Designing a minibinder against RNA polymerase sigma24 factor

The surface the binder covers on this actinomycete sigma24 factor is mostly helical, with leucines and tyrosines lying among charged side chains. The binder is a 70-residue helical miniprotein. All structures and binding effects here are computed, not measured, and may be mistaken.

Target sequence: MTFESFVAEQGQSLLRLAFVLSGNRQHAEDLTQSALVDAYRHWSKVVAARSPEAYVRRMLINAHLSWRRRRWTTERPAELGESTAETVRDPSDALVERENLRTLLAGLAPRARTVLVLRYYVDLDDAAIAEAMGVTESSVRATASRALASLRRSATLTRLEETR

Starting binder: SLTNAFDDAKMYAFLALMAGVPPEEREVVIERLQRMERRLEAVLAADPGDEQVQWQLSETRSLRRQLEAA

This is the structural model for those sequences.
Amino acid sequence: MTFESFVAEQGQSLLRLAFVLSGNRQHAEDLTQSALVDAYRHWSKVVAARSPEAYVRRMLINAHLSWRRRRWTTERPAELGESTAETVRDPSDALVERENLRTLLAGLAPRARTVLVLRYYVDLDDAAIAEAMGVTESSVRATASRALASLRRSATLTRLEETR
Amino acid sequence: SLTNAFDDAKMYAFLALMAGVPPEEREVVIERLQRMERRLEAVLAADPGDEQVQWQLSETRSLRRQLEAA
Repeated sequence: MTFESFVAEQGQSLLRLAFVLSGNRQHAEDLTQSALVDAYRHWSKVVAARSPEAYVRRMLINAHLSWRRRRWTTERPAELGESTAETVRDPSDALVERENLRTLLAGLAPRARTVLVLRYYVDLDDAAIAEAMGVTESSVRATASRALASLRRSATLTRLEETR
Repeated sequence: SLTNAFDDAKMYAFLALMAGVPPEEREVVIERLQRMERRLEAVLAADPGDEQVQWQLSETRSLRRQLEAA
């Protein structure tokens, strides 16, 4: 497997992950490029891994988490499909719920959002998430539990507002 | 718990719709939703007046239809 064939096969998947993690197209492109440069520099190690795809994905996750630790997270998380522009709303409950979840996800602390993305988008188990983030499995479970409870409470409040 | 299982299925579906996934991964998420629908239907068969489960089933069906249309 060559670096070029890896990029052709996995580049879009990595970019989608970077977008969900960062919520900003420019940050996602920068993050993906950074991870691919790292993969190229360590290509012999990447191809020797049990899963080169998983190895580069972890490089991308680690690059993302390193950015967050150094930058105070004072940069606003990019809008995860969020818009301040006026939107014509269909009264469909499904469409409103999806838009509310996007907003609620963008409002989560960066670590909480990262845990949910790694669990449900990347489909990592708690041990793999803990390793990637440099935290304990107990911390991963607690963070996910609080984040899901927060999303559930906010979705319930939104549903009540719609009926009133 | 049922609510935890629903939250899990909803998160898989939501992220797949928001960010996009390859067709093979989309089918896996659709299957998760179908399993969740069958579970919710069984609960409603035993307790048809459960409004929370009625809502959960409606939501699960809506997410599945959106993924199928994607």

Each variant is built on the running best, initially the starting binder. Substitutions are always in the binder.

1. Phenylalanine 14 to leucine, with arginine 32 to glutamine. Phe14, in the first helix, rests on target Arg98 and Leu101; Arg32, in the second, forms a salt bridge with target Asp123. Relative to the running best, this is predicted to be a much poorer binder. No reliable binding mode emerges, and either the lost ring or the lost charge could be responsible.

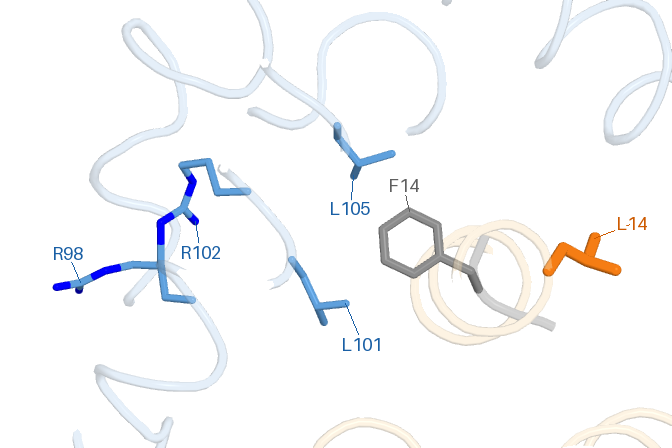
Phenylalanine 14 to leucine near target Arg98, Leu101, Arg102 and Leu105, with the old side chain gray, the new one orange and the target blue. Throughout, dashed lines are the polar contacts of just the one model drawn; the text follows the consensus of the predictions, so the two can differ.

2. Methionine 11 to valine, with proline 22 to isoleucine. Met11 nestles among target Leu116, Tyr120, Leu148 and Leu151, while loop residue Pro22 grazes target Arg16. When these are introduced, the modelled complex is much weaker. Its geometry is uncertain, but valine may be too short for that hydrophobic pocket.

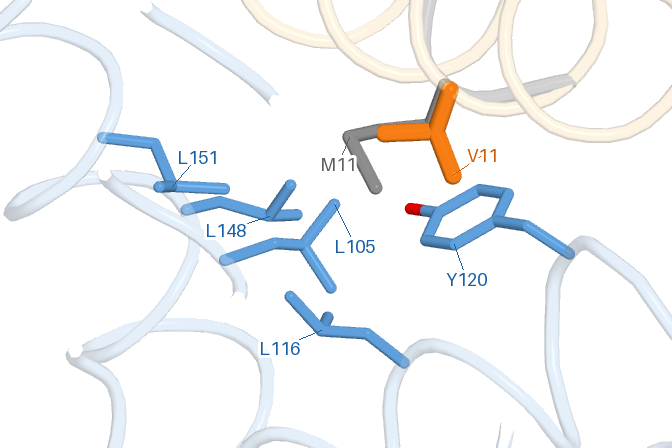
Methionine 11 to valine, overlaid on the earlier pose, among target Leu116, Tyr120, Leu148 and Leu151.

3. Phenylalanine 14 to valine alone, replacing the ring against target Arg98 and Leu101. Should this be made, recognition is expected to deteriorate. The binder finds no convincing position, suggesting that this version of the interface relies on the ring's bulk.

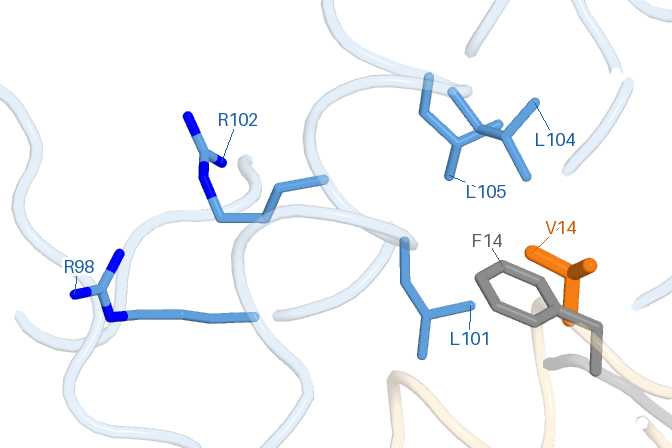
Phenylalanine 14 to valine near target Arg98, Leu101 and Leu105.

4. Leucine 17 to isoleucine, with alanine 19 to glutamate. Leu17 brushes target Arg98, and Ala19 sits against target Tyr121. The variant gives a large loss of predicted affinity, with no dependable pose. Glutamate may crowd a snug spot, or the branched isoleucine may strain the helix.

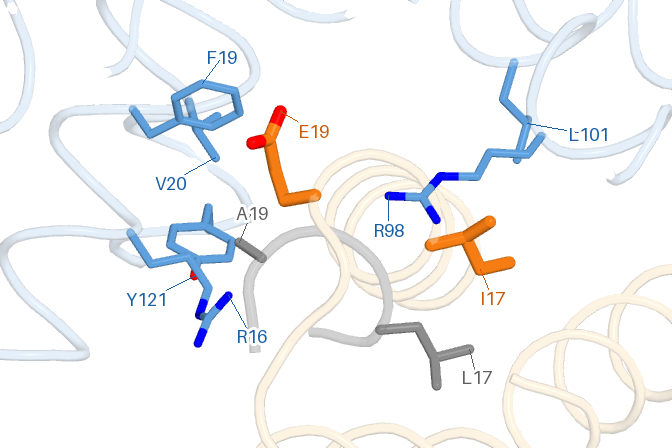
Alanine 19 to glutamate and leucine 17 to isoleucine near target Arg16, Arg98 and Tyr121.

5. Aspartate 8 to glutamate, with arginine 32 to glutamate. Asp8 lies against and hydrogen-bonds to target Tyr120; Arg32 pairs with target Asp123. In summary, a major predicted setback. The docking is unresolved, though an acid facing Asp123 could turn attraction into repulsion.

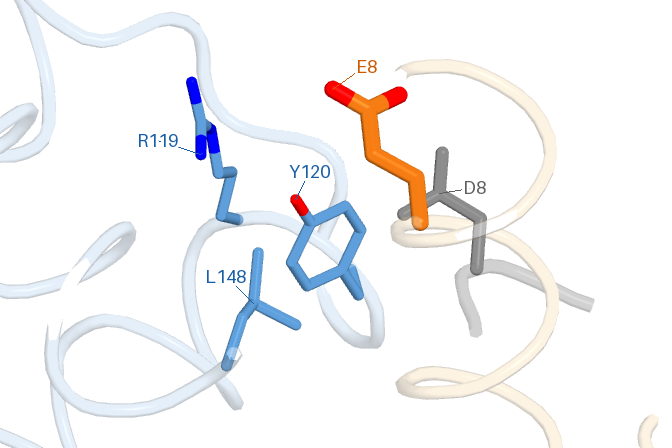
Aspartate 8 to glutamate near target Arg119, Tyr120 and Leu148.

6. Aspartate 7 to arginine, with arginine 32 to isoleucine. The original residues form salt bridges with target Arg152 and Asp123, respectively. Predicted binding is severely impaired. There is no trustworthy complex to inspect, but neither replacement can keep its bridge, and Arg7 would face a like charge.

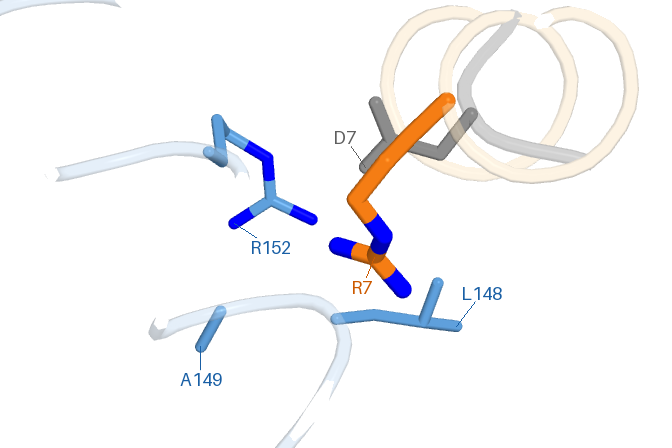
Aspartate 7 to arginine, overlaid on the earlier pose, near target Leu148 and Arg152.

7. Lysine 10 to tyrosine, with tryptophan 55 to lysine. Lys10 pairs with target Glu97, and Trp55, in the third helix, leans on target Arg159. This makes a poorer binder than the running best in the prediction. Its placement is unclear; one possibility is that lysine is repelled by the arginine that accommodated the aromatic ring.

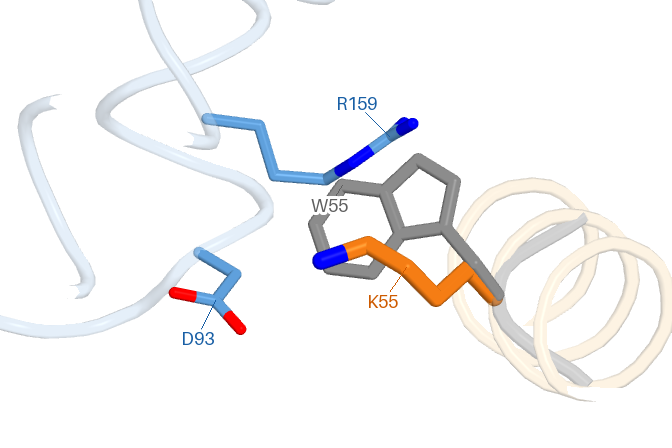
Tryptophan 55 to lysine, overlaid on the earlier pose, near target Asp93 and Arg159.

8. Threonine 3 to tyrosine, with methionine 11 to isoleucine. Thr3 touches target Arg152, and Met11 occupies the pocket beside target Tyr120. With both introduced, the computed complex is far weaker and has no settled arrangement. Like valine, isoleucine branches near the backbone and may lack methionine's flexible reach, although neither is tested alone.

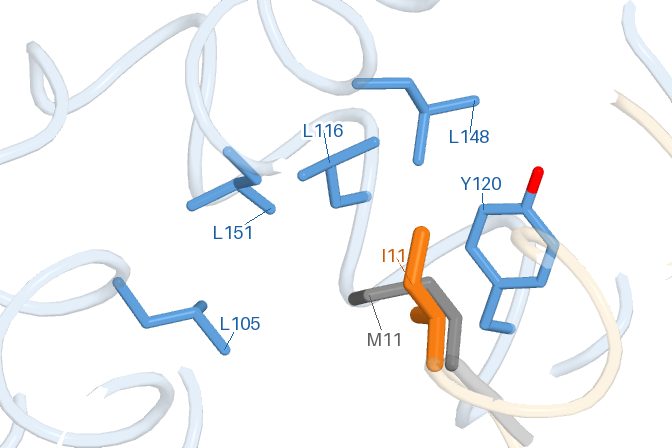
Methionine 11 to isoleucine, overlaid on the earlier pose, among target Leu116, Tyr120, Leu148 and Leu151.

9. Lysine 10 to arginine, at the salt bridge to target Glu97. With this substitution, recognition is expected to improve greatly, and Arg10 is carried forward. It leaves Glu97 and only skims target Leu151 and Ala155. Binder Phe14 and Gln66 lose contact with target Arg98, and binder Gly20 loses its hydrogen bond to target Arg16. The binder may have reseated, but these contacts do not explain the gain.

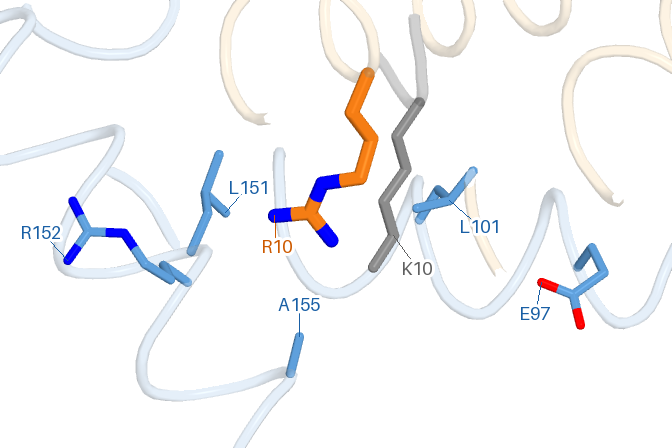
Lysine 10 to arginine near target Glu97, Leu151 and Ala155.

10. Arginine 32 to asparagine. Arg32 now makes only glancing contact with target Asp123. Predicted affinity falls sharply, and no credible pose remains. So faint a contact hardly accounts for this; arginine may supply longer-range attraction or support the binder's fold.

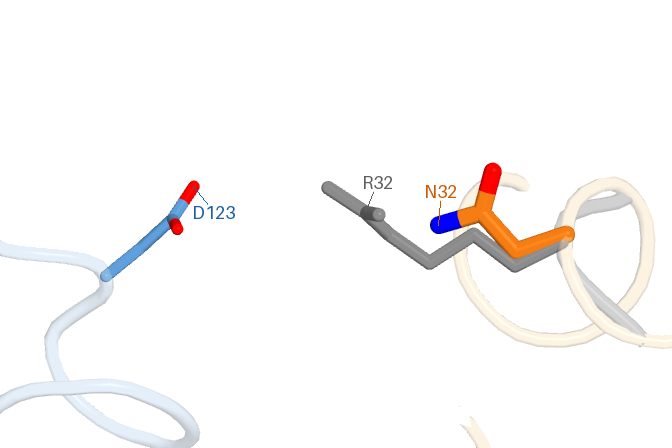
Arginine 32 to asparagine, overlaid on the earlier pose, near target Asp123.

11. Leucine 15 to tyrosine, with methionine 18 to valine. Leu15 fits against target Val117, Tyr120 and Tyr121, and Met18 against target Arg102. The computed result is a large setback. The binder cannot be placed with confidence; tyrosine may be too bulky, or valine too short.

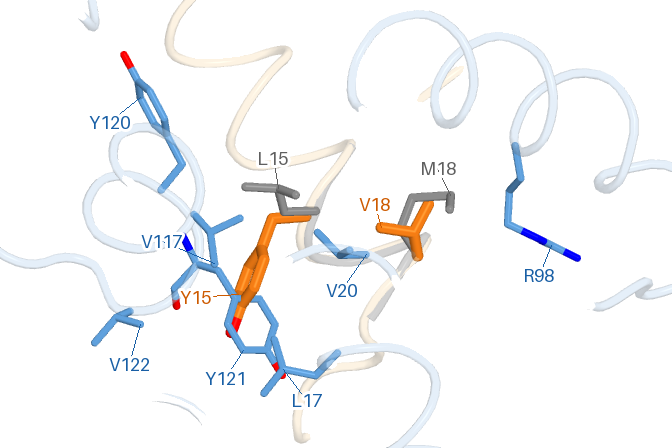
Leucine 15 to tyrosine and methionine 18 to valine, overlaid on the earlier pose, near target Val20, Val117, Tyr120 and Tyr121.

12. Aspartate 7 to phenylalanine, at the salt bridge to target Arg152. Modelled binding is strongly impaired. The ring lies against Arg152, binder Asn4 gains a hydrogen bond to it, and binder Leu17 settles on target Arg98. Apparently none of this replaces the charge pair.

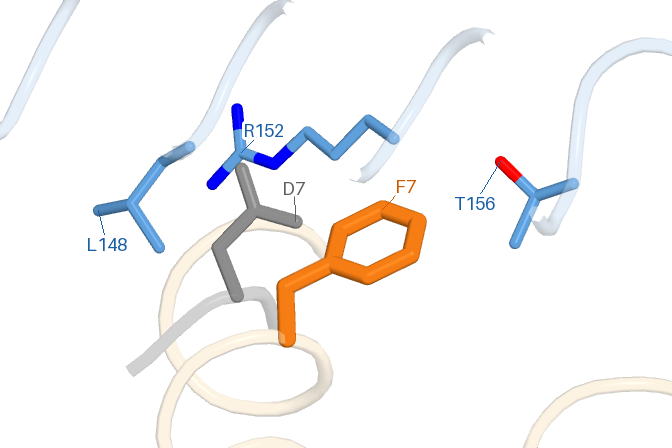
Aspartate 7 to phenylalanine near target Leu148, Arg152 and Thr156.

13. Tyrosine 12 to lysine, with methionine 18 to leucine. Tyr12 contacts target Tyr120 and hydrogen-bonds to target Asp123; Met18 touches target Arg102. Relative to the running best, this is predicted to be a better binder, and both substitutions stay. Lys12 keeps the Tyr120 contact and forms a salt bridge with Asp123, while Leu18 reaches target Phe19 and Val20 as well as Arg102. Either charge pairing or broader hydrophobic contact could outweigh the loss of binder Asp8's hydrogen bond to Tyr120.

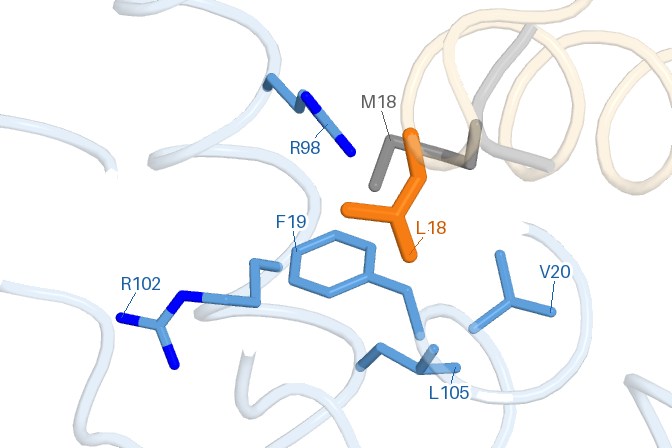
Methionine 18 to leucine near target Phe19, Val20 and Arg102.

14. Asparagine 4 to aspartate, with phenylalanine 14 to valine. Asn4 has no persistent target contact, and Phe14 now lies on target Leu101, Leu104 and Leu105. When these are introduced, the predicted complex is tighter, and both are kept. Val14 retains Leu101 and Leu105, while Asp4 makes no lasting contact. Valine alone fared worse in variant 3, so the altered surroundings may now suit it, or Asp4 may help indirectly.

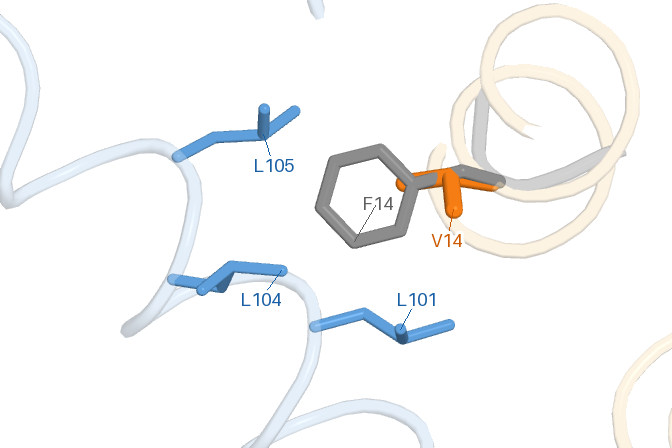
Phenylalanine 14 to valine near target Leu101, Leu104 and Leu105.

15. Aspartate 7 to glutamate, with leucine 17 to valine. Asp7 touches target Leu148 and pairs with target Arg152; Leu17 rests on target Leu101. Recognition is expected to deteriorate. Glu7 keeps both contacts, and Val17 touches Leu101 and target Arg98, adding a backbone hydrogen bond to the latter. Binder Val14 loses Leu101, however, so disturbed packing may be the cost.

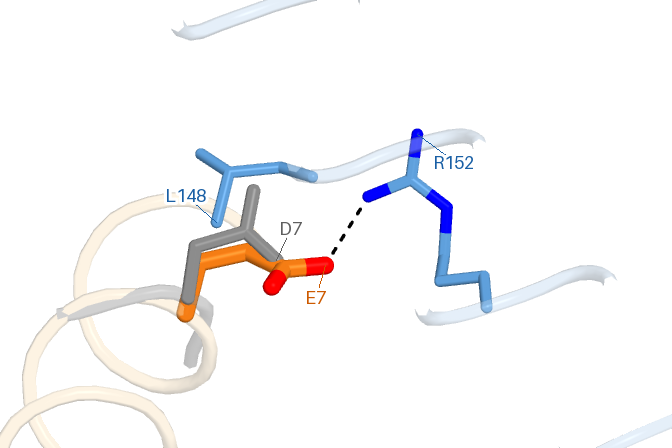
Aspartate 7 to glutamate near target Leu148 and Arg152.

16. Leucine 18 to glutamine, with glutamine 66 to glutamate. Leu18 contacts target Phe19, Val20, Arg102 and Leu105, and Gln66 lies against target Glu97. The variant loses predicted affinity. Gln18 trades its packing for hydrogen bonds involving target Arg16 and the backbone of target Leu101 and Arg102. Glu66 leaves Glu97 and just grazes Leu101, and nearby contacts shift. A polar group probably suits the hydrophobic patch poorly, though repulsion from Glu97 could also contribute.

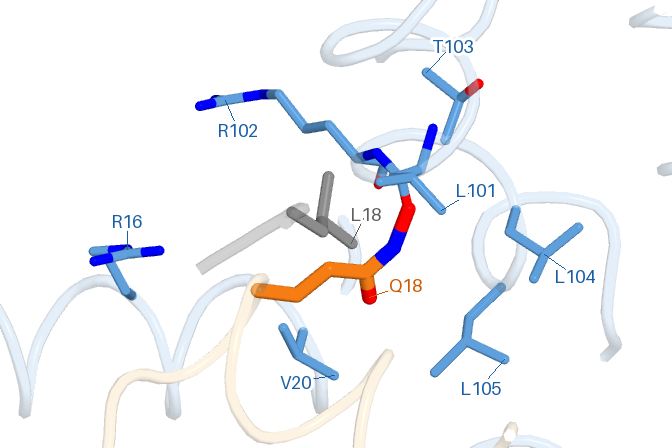
Leucine 18 to glutamine near target Arg16, Val20, Leu101 and Arg102.

17. Serine 62 to lysine, at a third-helix position with no stable target contact. The prediction amounts to a neutral change, and the running best stands. Lys62 only brushes target Glu162, probably too loosely to matter.

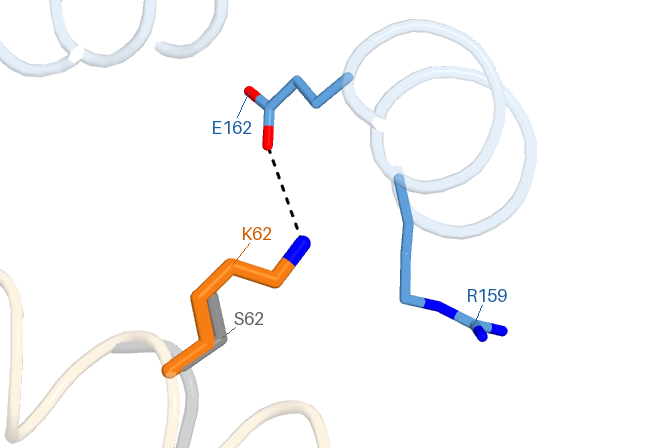
Serine 62 to lysine near target Arg159 and Glu162.

The best design overall is variant 14, carrying Asp4, Arg10, Lys12, Val14 and Leu18. It is predicted to bind far better than the start, with a confidently modelled interface.

Final binder: SLTDAFDDARMKAVLALLAGVPPEEREVVIERLQRMERRLEAVLAADPGDEQVQWQLSETRSLRRQLEAA

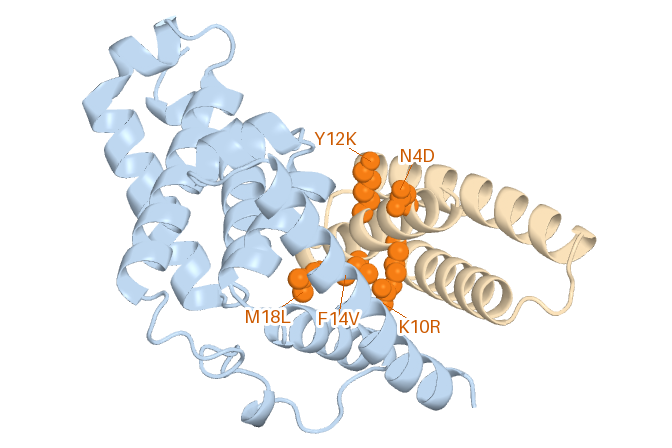
The final complex, with the target pale blue, the binder pale orange and side chains that differ from the start as orange spheres.

The predictions favor a hydrophobic face on the binder's first helix. Flexible Met11 fills the pocket at target Leu116, Tyr120, Leu148 and Leu151, and Leu15 and small Ala19 meet target Tyr121. Val14 and Leu17 cover target Leu101, while Leu18 spans target Phe19, Val20, Arg102 and Leu105. From the third helix, Trp55 ends up on target Arg152 and Ala155.

Around that face, they favor an acid at binder position 7 for target Arg152, and arginine at 10, which finally hydrogen-bonds to the backbone of target Leu151. Binder Lys12 lies on target Tyr120, though its bridge to Asp123 does not persist. Binder Arg32 is worth keeping despite having no final contact.

The clearest things to avoid are phenylalanine at binder position 7 and asparagine at 32. Paired substitutions also argue, less firmly, against valine or isoleucine at 11, tyrosine at 15, glutamine or valine at 18 and glutamate at 19. The preferred size at 14 appears to depend on the rest of the binder.